The target was a RelE/ParE family toxin of a type II toxin-antitoxin system from Azospirillaceae: MIRQLSFSPDALTEIENAQDWYESFSGNVGARFITAYEKLLTRIASHPQHFPILYSNIHRARIHGFPYFFLFRPTDHIIQILAFFHTSQDPARWHGPRFGSS

The starting binder was a nanobody of 120 residues: QVQLQESGGGLVQPGGSLRLSCAASGSFYIVIQLGWYRQDPGKGRELVALIQIAAPTEYAGSVKGRFTISRDNAKNTVYLEMSSLKPEDTAVYYCNAVKLTSREGRLDFWGQGTQVTVSS

The site was a mostly helical face of the toxin, where hydrophobic L5, F7, L12, I15, Y37 and L41 lay between polar E16, Q19, D20 and E23 and the acidic E38. The nanobody met it with all three CDRs and with framework residues R71 and N73. Numbering is sequential along each chain, without an antibody scheme, and every mutation is in the binder. All structures were predicted, and each outcome rests on a computed interface score that no experiment has confirmed.

The first design was T101S, in CDR3, where the threonine only grazed target L12 and E16. It was superior to the start by the score and became the running best. Serine made the same marginal contacts, so these did not explain the gain; losing the β-branch may have eased the loop's conformation.

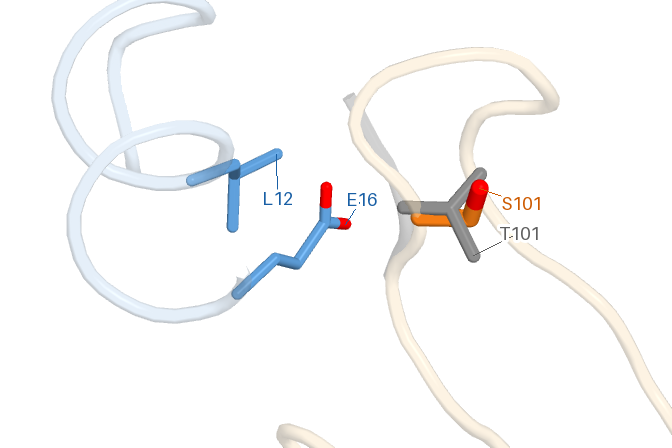
T101S beside target L12 and E16, with the old side chain in gray, the new one in orange and target residues in blue. Here and below, any dashes link polar atoms that lie close in one sampled model; some don't hold up in repeat predictions, and the text doesn't count them.

Y29F removed the hydroxyl from a CDR1 tyrosine that lay against target E16 and Q19 and hydrogen-bonded to D20. The calculation strongly disfavored it. Phenylalanine lost the bond and only brushed target Q19 and Y37, suggesting that the hydroxyl had anchored the ring on this acidic surface.

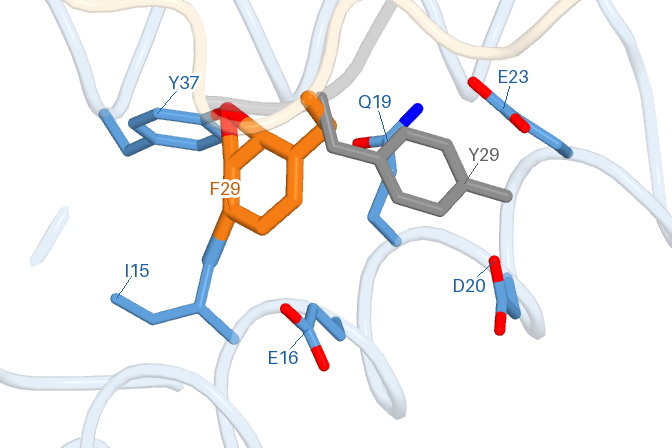
Y29F with target E16, Q19, D20, E23 and Y37.

Y29H/S101T put histidine in place of that D20-bonded tyrosine and restored threonine near target L12 and E16. This design was inferior by the score. Histidine kept the bond to D20 and the packing against E16 and Q19, although binder N73 lost contact with target A31. The reversion alone could have accounted for a decline, leaving the cost of histidine uncertain.

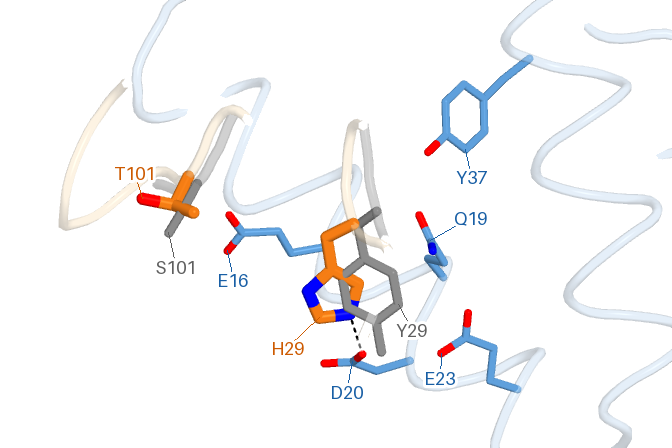
Y29H/S101T with target E16, Q19, D20, E23 and Y37.

Y29W/I53F/S101R enlarged the same tyrosine, the peripheral serine, and a CDR2 isoleucine that rested on target E38 and L41. By the model, it was far less likely to bind. The complex could not be predicted reliably, so crowding was a possible cause but could not be traced to any one mutation.

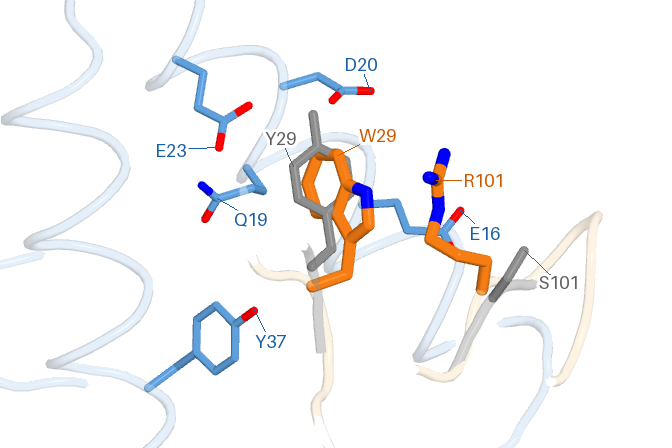
Y29W and S101R, shown with target E16, Q19, D20, E23 and Y37.

A54N/S101T paired the threonine reversion with a change at a CDR2 alanine that sat against target L5. It was disfavored by the calculation. Asparagine only skimmed target I2 through L5 and A45, while threonine stayed marginal. A polar amide may have suited the leucine poorly, but the reversion again obscured its effect.

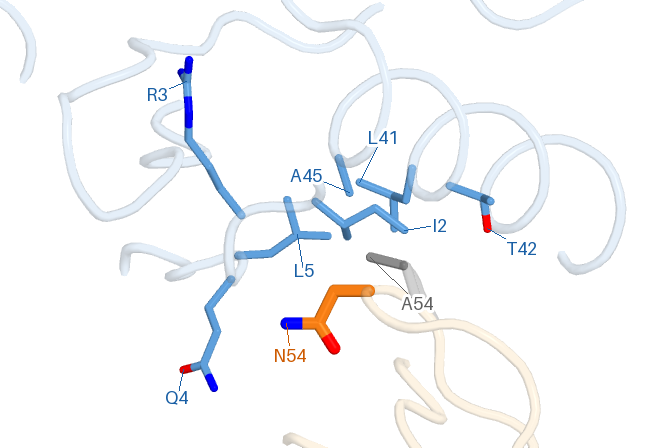
A54N with target I2, R3, Q4, L5, L41, T42 and A45.

I53L moved the branch point of the side chain that rested on target E38 and L41. The score was essentially unchanged, and the mutation was not kept. Leucine additionally reached target L5 and F7, and binder Y29 gained contact with target E23, but the wider footprint brought no evident benefit.

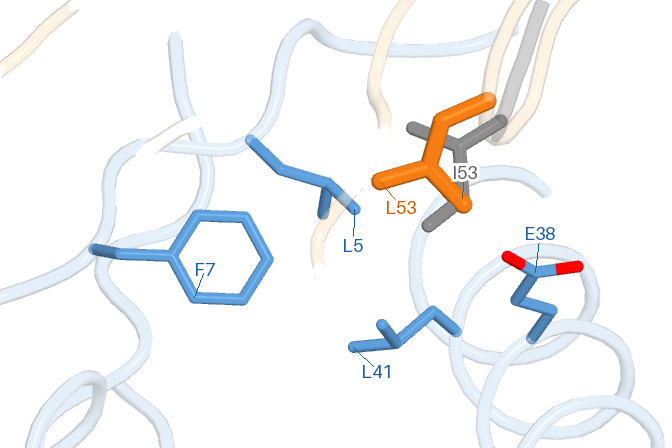
I53L with target L5, F7, E38 and L41.

Y29N/I53F/A54L shortened the residue bonded to target D20 and enlarged the CDR2 pair facing L5, E38 and L41. The result was far inferior by the score. Asparagine still lay against E16 and Q19 but made no bond to D20, while phenylalanine added target L5 and leucine added T42 and A45. The missing bond echoed Y29F, though the extra bulk could also have contributed.

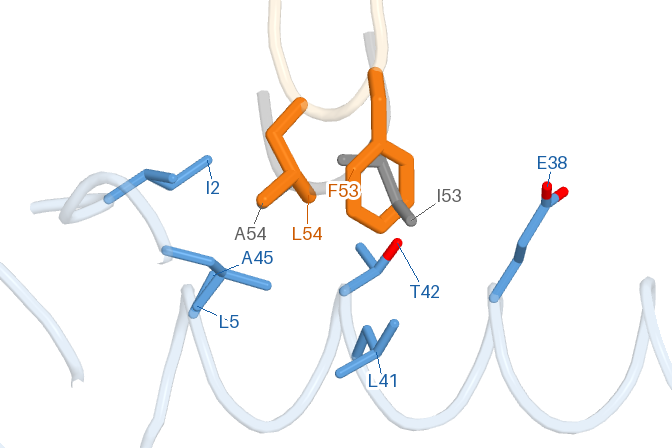
A54L and I53F with target I2, L5, E38, L41, T42 and A45.

F28W/S102D changed a CDR1 phenylalanine that grazed target I34 and a CDR3 serine that contacted L12 and T13 and hydrogen-bonded to E16, including through a backbone bond. The model judged it much less likely to bind. Tryptophan remained marginal, whereas aspartate lay against target P9 and L12 and bonded to T13, having lost its bonds to E16. Repulsion between the carboxylates was a plausible cause, although S102D was never tried alone.

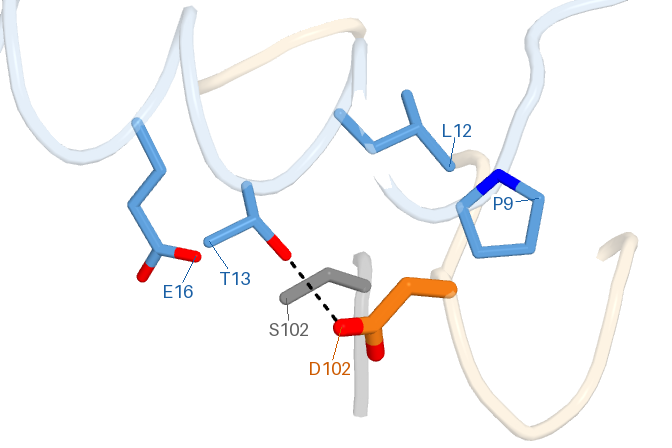
S102D with target P9, L12, T13 and E16.

Y29Q/I53V/A55G altered the tyrosine bonded to target D20, the isoleucine on E38 and L41, and an alanine just within reach of I2. It was heavily disfavored by the calculation. Yet glutamine kept the tyrosine's contacts, valine kept the isoleucine's and added a backbone bond to target T42, and glycine stayed near I2. Binder N73 lost target A31, but little else explained so large a drop. Smaller side chains may simply have fitted less closely.

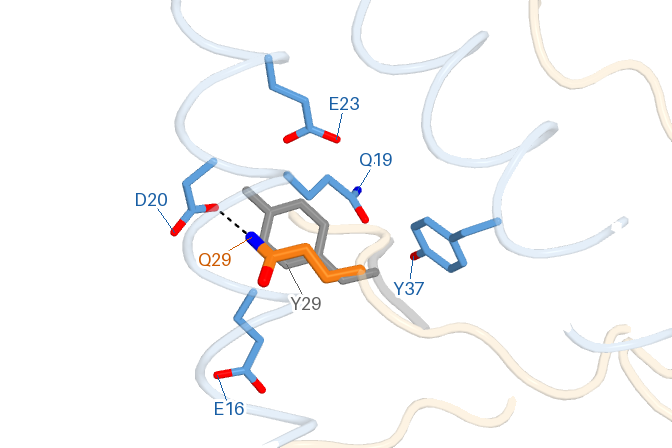
Y29Q with target E16, Q19, D20, E23 and Y37.

F28A removed the ring that grazed target I34. By the score, this design was inferior. In the new pose, alanine lay loosely beside target E16, Q19 and D20 instead, hinting that a larger side chain had helped to position CDR1.

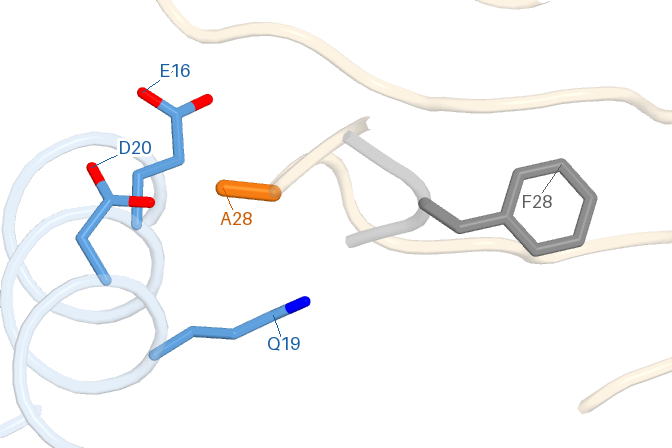
F28A with target E16, Q19 and D20, the old binder laid onto the new pose.

Y29S/I30Y/L100I changed the D20-bonded tyrosine and two hydrophobic residues. Binder I30 had nestled against target L12 and I15, with a backbone bond to Y37, and binder L100 had covered F7 and L12. The calculation disfavored the combination by a wide margin. It gave no trustworthy binding geometry, so the individual effects could not be read.

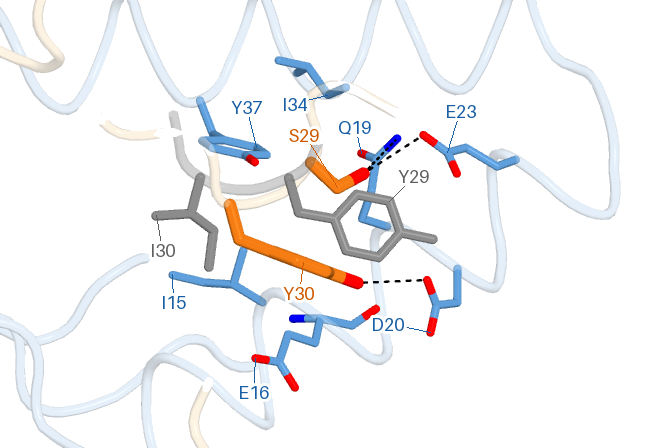
I30Y and Y29S with target I15, E16, Q19, D20, E23, I34 and Y37.

I30V/L100Y addressed only those two aliphatic residues over target F7, L12 and I15. It was far less likely to bind, by the model. Valine kept the earlier contacts and added F7, and tyrosine still covered F7 and L12. The contacts therefore offered no explanation, though this patch may have been sensitive to side-chain shape.

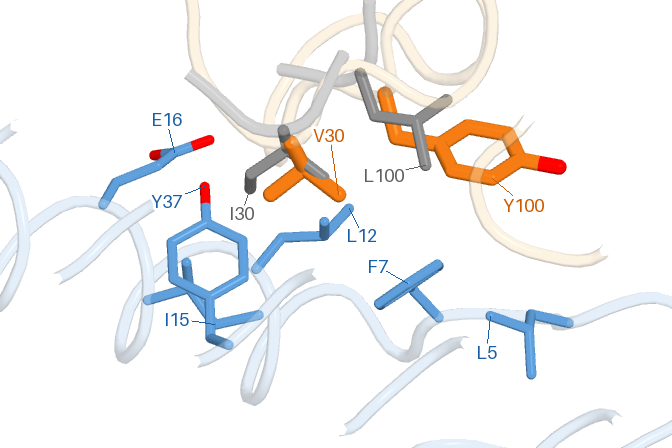
I30V/L100Y with target L5, F7, L12, I15, E16 and Y37.

F28L/I53L placed leucine both at the position grazing target I34 and at the one resting on E38 and L41. The calculation favored it, and both mutations joined T101S in the running best. Binder L53 again spanned target L5, F7, E38 and L41, while L28 remained marginal. Because I53L alone had been neutral, the gain appeared to need F28L, by itself or in concert with L53, perhaps through a better-seated CDR1.

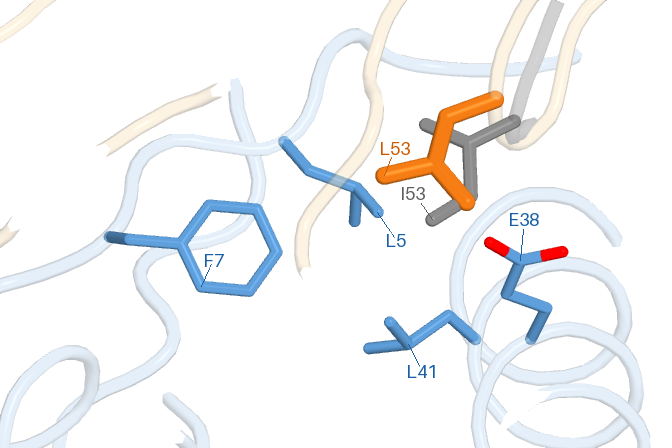
I53L with target L5, F7, E38 and L41.

L53V shortened the leucine that now spanned target L5, F7, E38 and L41. It proved far inferior by the score. Valine retained only a glancing contact with L41, probably because it was too short to fill the hollow. This also cast suspicion on the valine in Y29Q/I53V/A55G.

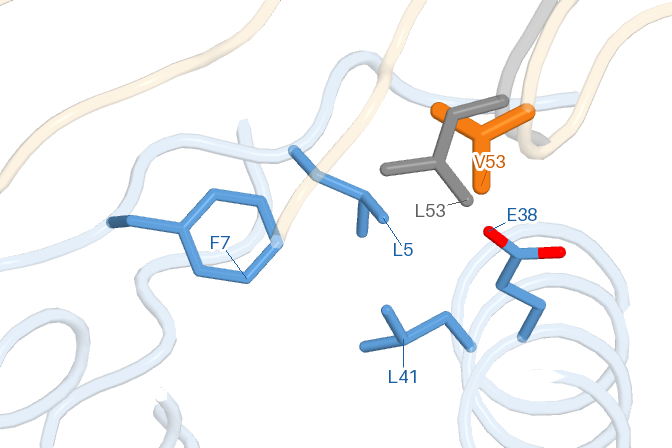
L53V with target L5, F7, E38 and L41.

L28S/Y29F/L53R changed the leucine near target I34, the tyrosine bonded to D20, and the leucine across L5, F7, E38 and L41. The model rated it much less likely to bind and could not place it with confidence. Y29F had been costly alone, and a charge among hydrophobic residues may have added to the penalty.

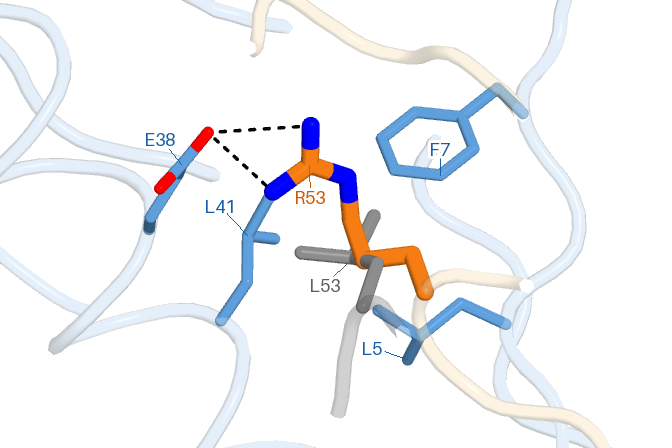
L53R with target L5, F7, E38 and L41.

Q33S/K99Q/L107Q changed one CDR1 and two CDR3 residues, none in consistent contact with the target. It was superior by the score, and all three mutations entered the running best. The new residues also stayed off the target, but contacts shifted elsewhere. Binder L28 gained a backbone bond to target Q19, and Y29 gained packing against D20 and a backbone bond to Y37 while leaving I34. Binder S102 lost a bond to target T13. The benefit was probably indirect, through loop conformation, and could not be assigned to one mutation.

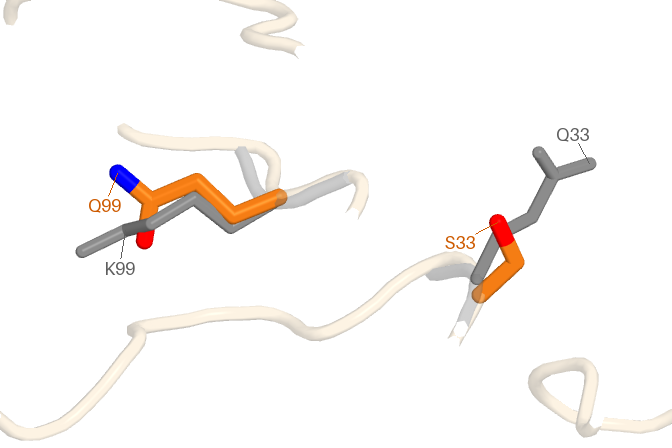
Q33S and K99Q, with no target residue close enough to be drawn.

L53G/L100I removed the side chain spanning target L5, F7, E38 and L41 and reshaped the one covering F7 and L12. It was disfavored by the calculation. Glycine only brushed target T42 and isoleucine kept just L12, so both positions lost F7. Binder A54 gained contact with target I2 and T42, which may explain why the decline was milder than with L53V.

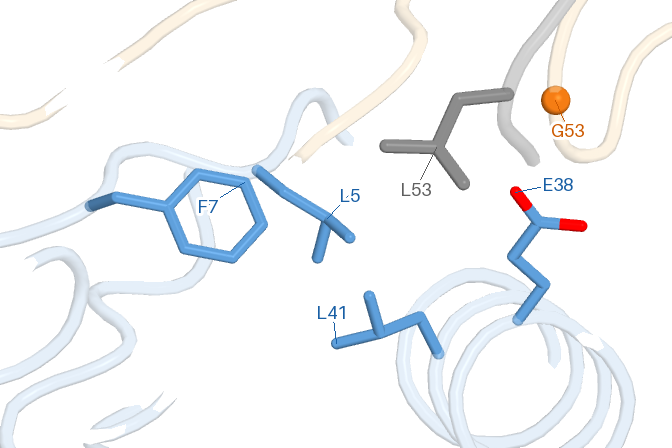
L53G with target L5, F7, E38 and L41.

The best design overall carried F28L/Q33S/I53L/K99Q/T101S/L107Q, had a confidently predicted interface and was far superior to the start by the score: QVQLQESGGGLVQPGGSLRLSCAASGSLYIVISLGWYRQDPGKGRELVALIQLAAPTEYAGSVKGRFTISRDNAKNTVYLEMSSLKPEDTAVYYCNAVQLSSREGRQDFWGQGTQVTVSS

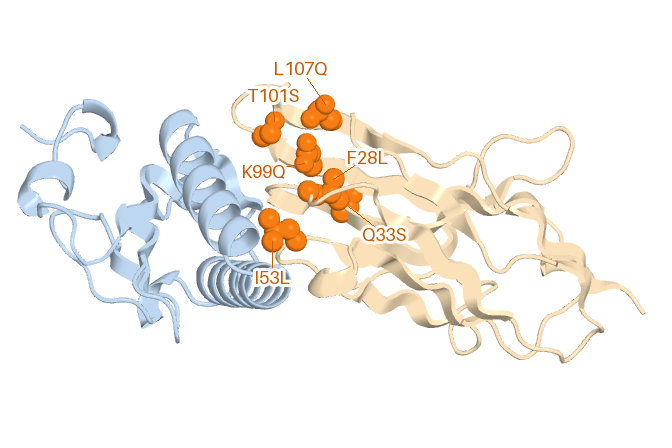
The final complex, with the target in pale blue, the binder in pale orange and side chains that differ from the start as orange spheres.

For this target, the predictions favored a binder with aliphatic side chains over the hydrophobic patch: I30 against target F7, I15 and Y37, L100 against F7 and L12, and leucine or isoleucine at 53 against L41. On the acidic side they favored tyrosine at binder 29, bonded to target D20, and serine at 102, bonded to E16. Binder S27 bonded to target E23, N73 bonded to T35 and R71 formed a salt bridge with E38, though none of these was varied. The computed gains involved residues with little direct contact, namely serine at 101, leucine at 28 alongside L53, and the S33/Q99/Q107 group. The predictions argued against removing the Y29 hydroxyl, putting valine at 53 or alanine at 28, and, on evidence from combined mutations only, placing an acid at 102 or aromatics at 30, 53 or 100.